Designing a nanobody against the tail terminator

A histidine on a helix near the start of the tail terminator protein offers a binder both a ring to lean on and hydrogen-bonding partners. Around it lie a tyrosine, small nonpolar residues and several glutamates.

Target sequence: MSARHFIYGSMVEDSELLELVGELNPRIFAKKTMTSSKEIHPFIVYKLGNETLEVANEEWEASRQFFQIWVHDYHDSDTGDYETIDKVIERLRKIFYLKNSKEEGVWITNWVETSQDLNDDTLNTLFKYVRFQLIRRAQ

Starting nanobody: DVQLQESGGGLVQAGGSLRLSCAASGSDFPIHKMGWWRQAPGKEREFVARIDRYDNTLLADSVKGRFTISIDSAENTLALQMNRLKPEDTAVYYCFADIDAQYWGQGTQVTVSS

Predicted complex (target, then binder):
Amino acid sequence: MSARHFIYGSMVEDSELLELVGELNPRIFAKKTMTSSKEIHPFIVYKLGNETLEVANEEWEASRQFFQIWVHDYHDSDTGDYETIDKVIERLRKIFYLKNSKEEGVWITNWVETSQDLNDDTLNTLFKYVRFQLIRRAQ
Amino acid sequence: DVQLQESGGGLVQAGGSLRLSCAASGSDFPIHKMGWWRQAPGKEREFVARIDRYDNTLLADSVKGRFTISIDSAENTLALQMNRLKPEDTAVYYCFADIDAQYWGQGTQVTVSS
Repeated sequence: MSARHFIYGSMVEDSELLELVGELNPRIFAKKTMTSSKEIHPFIVYKLGNETLEVANEEWEASRQFFQIWVHDYHDSDTGDYETIDKVIERLRKIFYLKNSKEEGVWITNWVETSQDLNDDTLNTLFKYVRFQLIRRAQ
Repeated sequence: DVQLQESGGGLVQAGGSLRLSCAASGSDFPIHKMGWWRQAPGKEREFVARIDRYDNTLLADSVKGRFTISIDSAENTLALQMNRLKPEDTAVYYCFADIDAQYWGQGTQVTVSS
């Protein structure tokens, strides 16, 4: 079972998220590999944190793992607008609202925090991040 | 590692048909979506078609009614049936798969002659 497959799948299967980040070519990346270009959609980068033991008994173990999602949107001459970023984050919070998956062994996801407004001078983007945890059956 | 292998490209006269295949291997996980993009010389890549693991399909307007996409989920094999081909369909066709990231094949050439 893979937390990465669960996280990526939950995003790429969500039609409302895809409308925001490029329905035909969704810009959702597990690492920062983007080259800059003029894009009309925000992009998403996500990363998993450490997996740690949450609970164990004689029959099974469960682990906890944080994951963080960055939502970037390029600056343009017309706006420094976080509104689109906020829409993406709002949708991500709905996607991962107490989400479970028997197939992936995920018992639940929880929102942890959402960042303040940020910018990346290297990428020339506005961004925010949202952080979740997941609890899943350890193998 | 995930590998995508396209096949079935070639030269065909206008009005003809081709069937492209894409075999996915090396994945321990179900494929969320598979599909095709194409790139004609000097142009940007263009979406052609996709299918998800629940058999929901989406086709570009330019190929709707002429192309059919299907997947054999047991073998992780994607097919694109291309009928009534036009010279404008000439391109390199790339397979993609959404698994735990997006993966791409190396492409197969389709050439439609007048």

Residues are numbered sequentially along each chain, without an antibody numbering scheme. The structures here are computed, so every effect on binding is a prediction rather than a measurement. Each step tests a mutation in the incumbent, the best design so far.

Step 1. Problem: The binder's R53, in CDR2, forms salt bridges with the target's E13 and E103. What does R53V do? Solution: It brings a large predicted loss, and the starting design stays. No reliable binding pose emerges. A short, uncharged valine cannot pair with the glutamates, which probably removes an anchor.

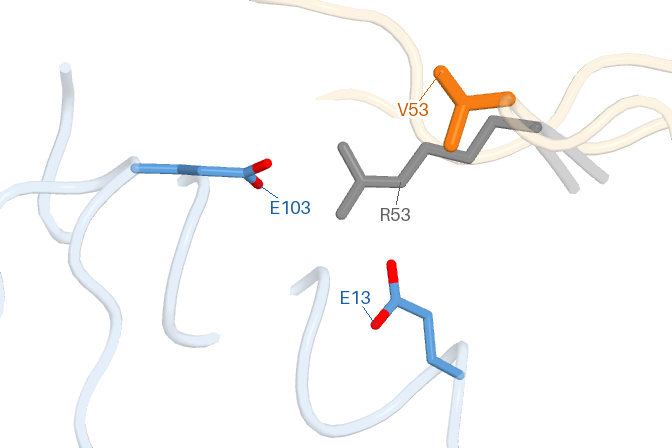
R53V beside target E13 and E103, with the old side chain gray, the new one orange and target residues blue. Dashes in these pictures mark polar contacts in a single prediction; some don't hold up in repeat predictions, and the text doesn't count them.

Step 2. Problem: In CDR3, D100 rests against target R4 and H5, and its backbone hydrogen-bonds to target Y46. How does D100E fare? Solution: The mutation is predicted to be harmless but no help, so D100 remains. Glutamate makes the same contacts, suggesting room for a slightly longer acidic side chain.

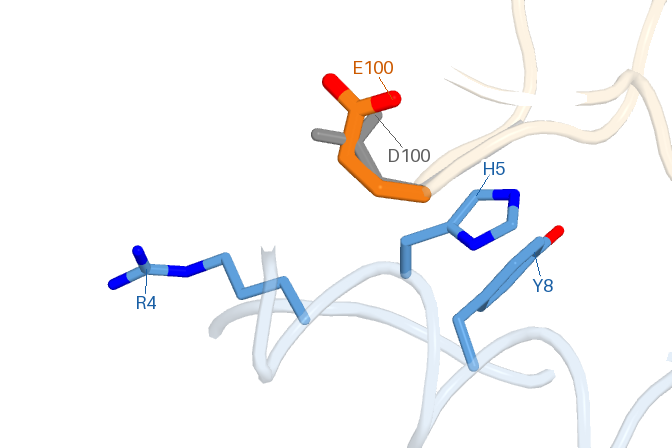
D100E with target R4, H5 and Y8.

Step 3. Problem: P30, in CDR1, lies against target H5 and hydrogen-bonds to it through the backbone. What follows from P30V? Solution: The modelled interface improves, and this design becomes the incumbent. V30 keeps the backbone bond, while its packing shifts from H5 to target E103. That contact, or release from proline's rigid ring, may help the loop settle.

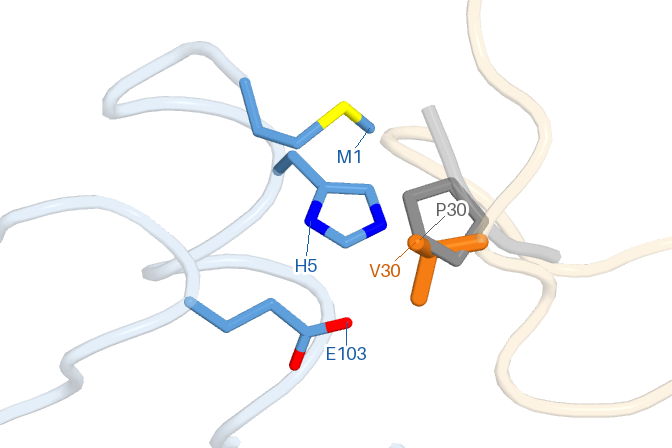
P30V with target M1, H5 and E103.

Step 4. Problem: Q102, in CDR3, only grazes target Y8 and N25. How does Q102L compare? Solution: It underperforms in silico and is dropped. L102 makes a backbone hydrogen bond to Y8, so the contacts do not explain the loss. Perhaps a polar side chain better suits the neighbourhood of N25.

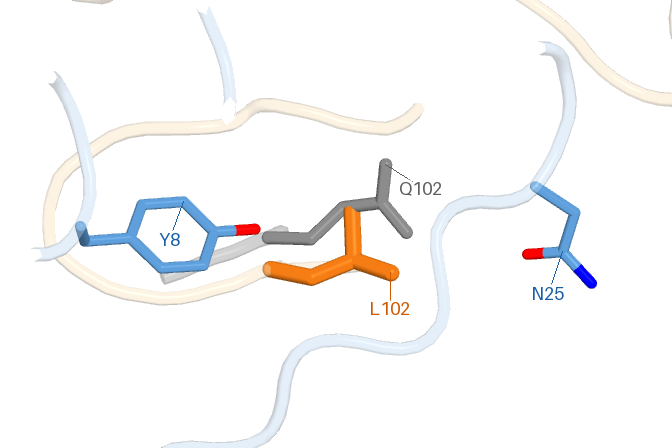
Q102L with target Y8 and N25.

Step 5. Problem: L58, in CDR2, brushes the target's L24. What happens with L58F? Solution: Predicted affinity is far lower, and L58 is retained. The nanobody no longer has a dependable modelled pose. So faint an original contact explains little, though the bulkier ring may crowd the interface or neighbouring binder residues.

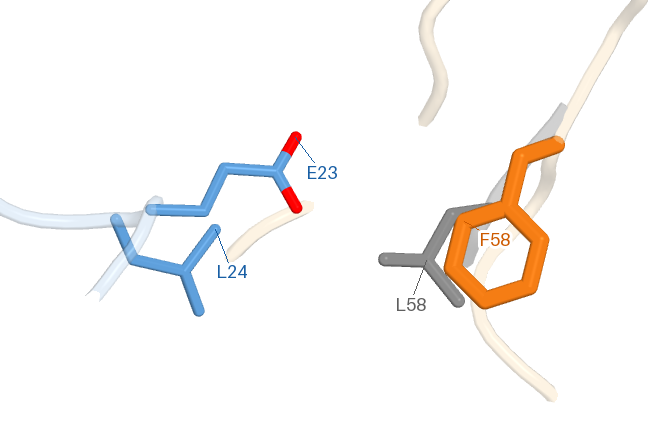
L58F with target E23 and L24.

Step 6. Problem: The incumbent's R53 pairs with target E13 and E103. What is the effect of R53S? Solution: It is predicted to be harmful, and arginine stays. S53 scarcely reaches E13, and the binder's H32 loses its packing against target V12. Serine is polar, but apparently lacks the charge and reach these glutamates call for.

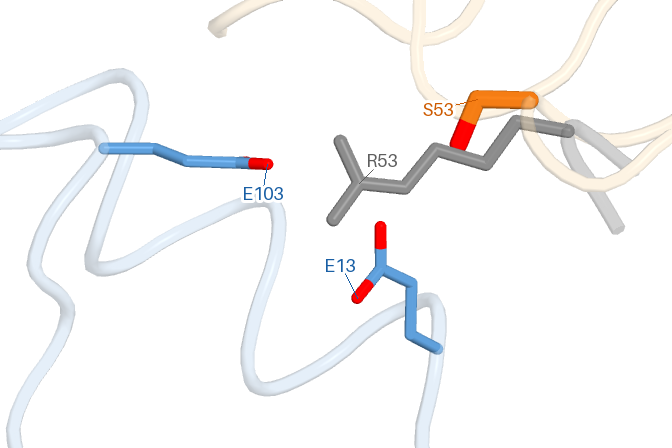
R53S with target E13 and E103.

Step 7. Problem: H32, in CDR1, hydrogen-bonds to target H5 and E13 and lies across H5, G9, V12 and E13. How does H32N perform? Solution: The modelled interface deteriorates sharply, so the mutation is discarded. No trustworthy pose is found. Asparagine can still form hydrogen bonds, which suggests that the missing ring matters.

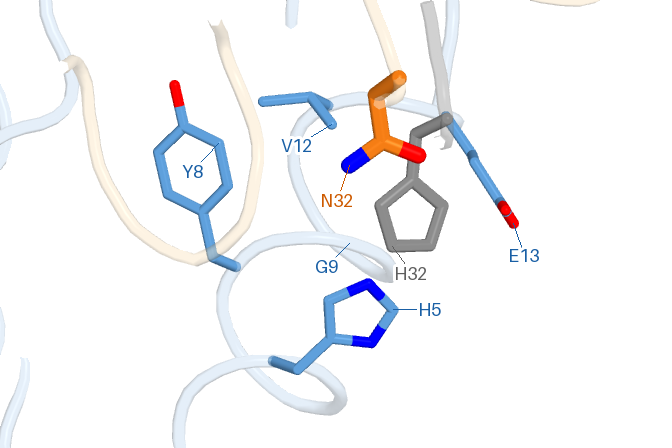
H32N with target H5, Y8, G9, V12 and E13.

Step 8. Problem: Starting from that same histidine, with its hydrogen bonds and packing along the target helix, what does H32F do? Solution: It outperforms the incumbent in silico and replaces it. F32 gives up the hydrogen bonds but still covers H5, G9, V12 and E13, and the binder's D98 gains packing against V12. Target G9 has no side chain, probably leaving a shallow hollow that suits a flat, nonpolar ring.

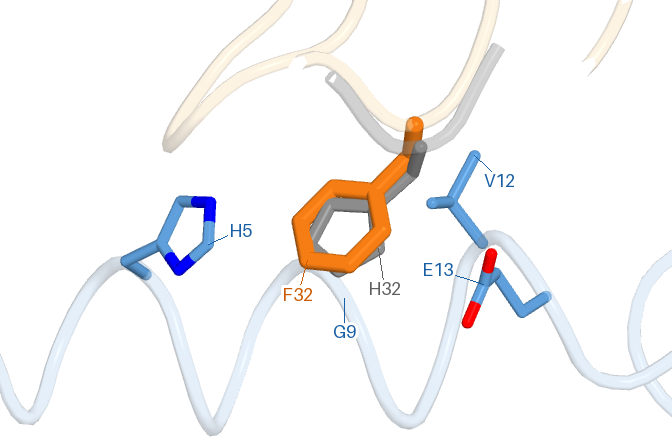
H32F with target H5, G9, V12 and E13.

Step 9. Problem: With V30 and F32 in place, R53 forms a salt bridge to target E13. What comes of R53L? Solution: The predicted loss is large, and R53 is kept. The model yields no convincing pose. Valine, serine and leucine all lack the positive charge, the likely common cause. The nonpolar replacements fare worst, perhaps because they are especially poor neighbours for glutamate.

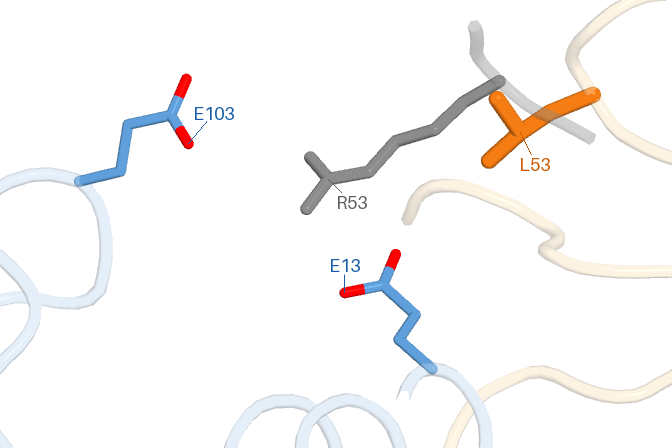
R53L with target E13 and E103.

Step 10. Problem: F32 spans target H5, G9, V12 and E13. How does F32V compare? Solution: Predicted affinity is lower, so phenylalanine stays. V32 touches V12 and E13 but loses H5 and G9, and the binder's D98 no longer packs against V12. Valine is nonpolar too, but seems too small to cover the patch.

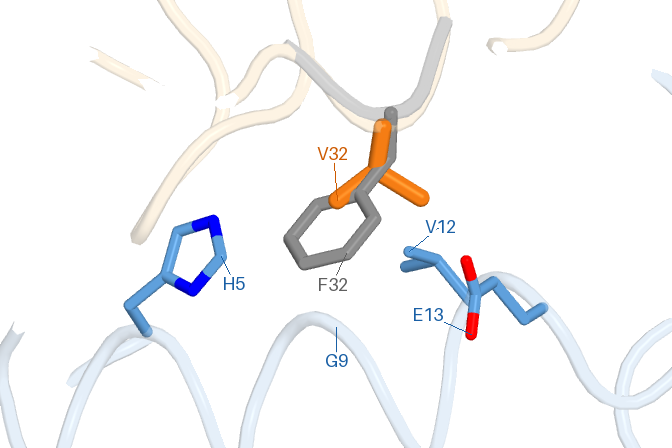
F32V with target H5, G9, V12 and E13.

Step 11. Problem: D98, in CDR3, hydrogen-bonds to target Y8 and sits against Y8 and V12. What results from D98L? Solution: There is a predicted gain, and L98 is carried forward. Leucine loses the hydrogen bond but nestles against Y8, V12 and also target P26, while the binder's Q102 gains a hydrogen bond to target N25. This largely nonpolar patch probably accepts a hydrocarbon side chain more readily than a charge.

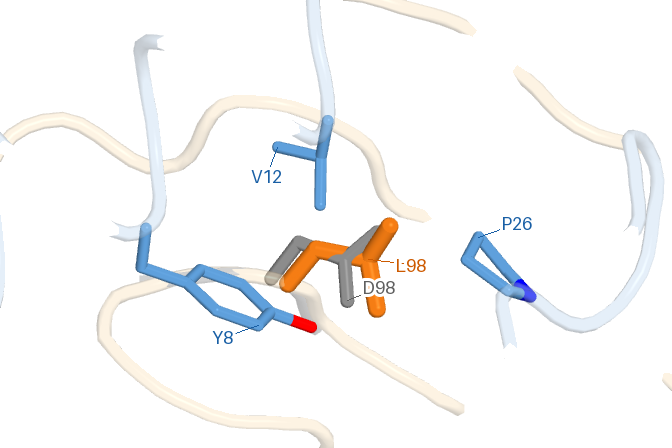
D98L with target Y8, V12 and P26.

Step 12. Problem: R50, in CDR2, forms a salt bridge with target E23 and hydrogen-bonds to its backbone. What does R50L do? Solution: It underperforms badly in silico and is set aside. L50 has no lasting contact with the target, and the binder's Q102 loses a backbone hydrogen bond that it makes to Y8 in the incumbent. Leucine can replace neither arginine's charge nor its hydrogen bonding, which likely loosens the fit.

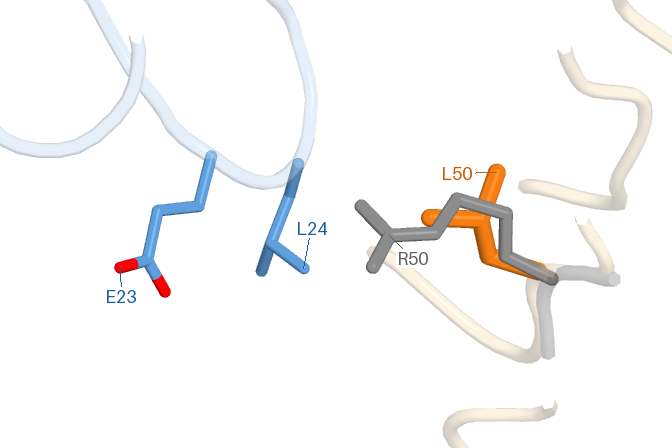
R50L with target E23 and L24.

Step 13. Problem: R50 still holds target E23 by side chain and backbone. How does R50F fare? Solution: It is predicted to be very harmful, leaving the incumbent unchanged. F50 only skims target E23 and L24, and the binder's K33 loses its hydrogen bond to the backbone of target V12. A nonpolar ring appears to be no substitute for the polar grip on E23.

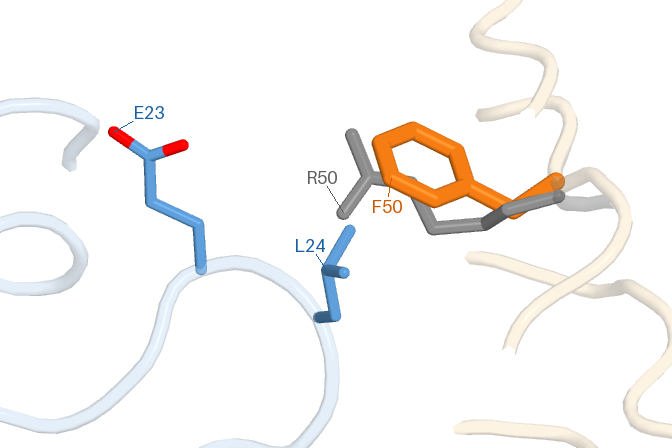
R50F with target E23 and L24.

Step 14. Problem: Given the same bonds between R50 and target E23, what follows from R50W? Solution: The modelled interface deteriorates, though less than with leucine or phenylalanine, and R50 stays. W50 makes only glancing contact with target L24. The binder's K33 and Q102 lose their hydrogen bonds to V12 and Y8, respectively. Losing the hold on E23 plausibly underlies every setback at this position, but the contacts leave tryptophan's milder effect unexplained.

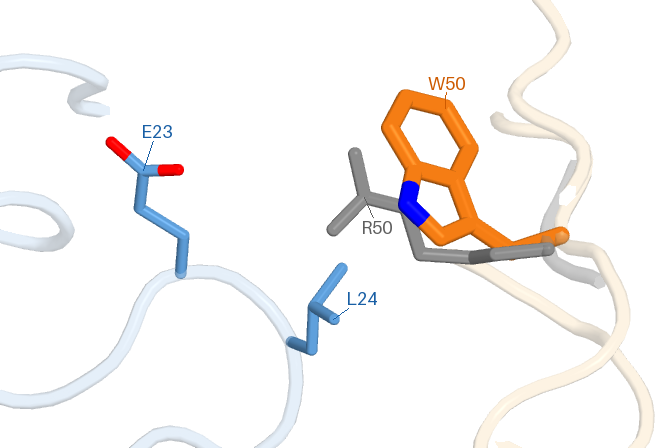
R50W with target E23 and L24.

Step 15. Problem: The ring of F32 lies over target H5, G9, V12 and E13. What happens with F32G? Solution: Predicted affinity is much lower, and F32 is retained. G32 makes no stable target contact, the binder's F29 comes away from target S2 and H5, and Q102 loses its backbone bond to Y8. Removing the side chain probably leaves a gap and makes CDR1 more flexible.

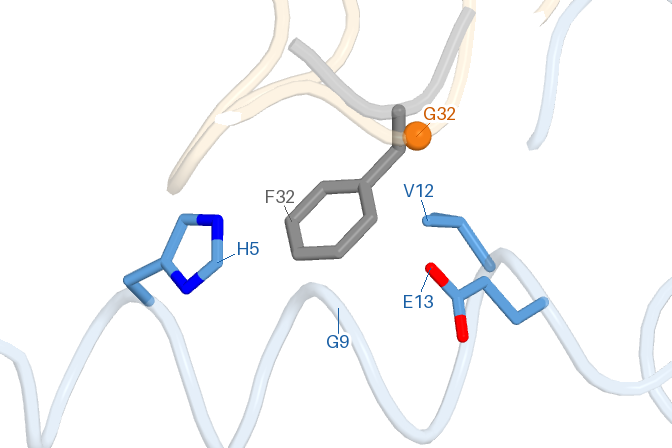
F32G with target H5, G9, V12 and E13.

The best design overall comes from step 11 and carries P30V, H32F and D98L. It far outperforms the starting nanobody in silico, and its interface is predicted with confidence.

Final nanobody: DVQLQESGGGLVQAGGSLRLSCAASGSDFVIFKMGWWRQAPGKEREFVARIDRYDNTLLADSVKGRFTISIDSAENTLALQMNRLKPEDTAVYYCFALIDAQYWGQGTQVTVSS

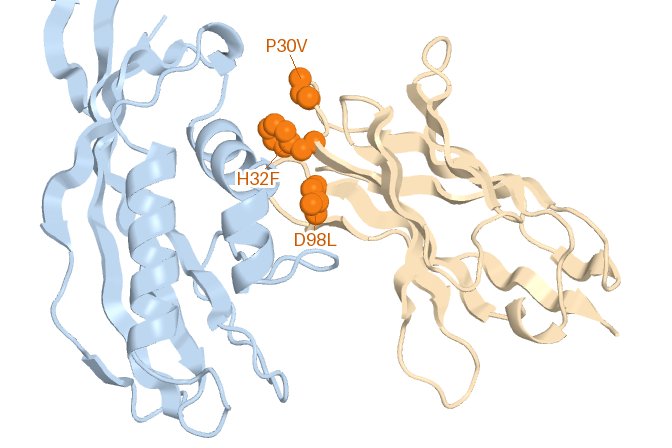
The whole final complex, with the target pale blue, the binder pale orange and side chains that differ from the start as orange spheres.

For this target, the predictions favor nonpolar packing on the helix from H5 to E13, supported by positive charges at the nearby glutamates. Binder position 32 does best with a flat, nonpolar ring over target G9, and position 98 with leucine against target Y8, V12 and P26. Valine is preferred to proline at position 30. Arginine is favored at position 50, facing E23, and at 53, facing E13 and E103. Position 100 accepts either acidic residue, while glutamine at 102 can hydrogen-bond to N25.

The binder's F29 covers the target's amino terminus, K33 bonds to the backbone of V12, and framework residues W37 and F47 rest on target L24, though none of these is varied here. The predictions argue against uncharged replacements for R50 or R53, small side chains at 32, phenylalanine at 58 and leucine at 102.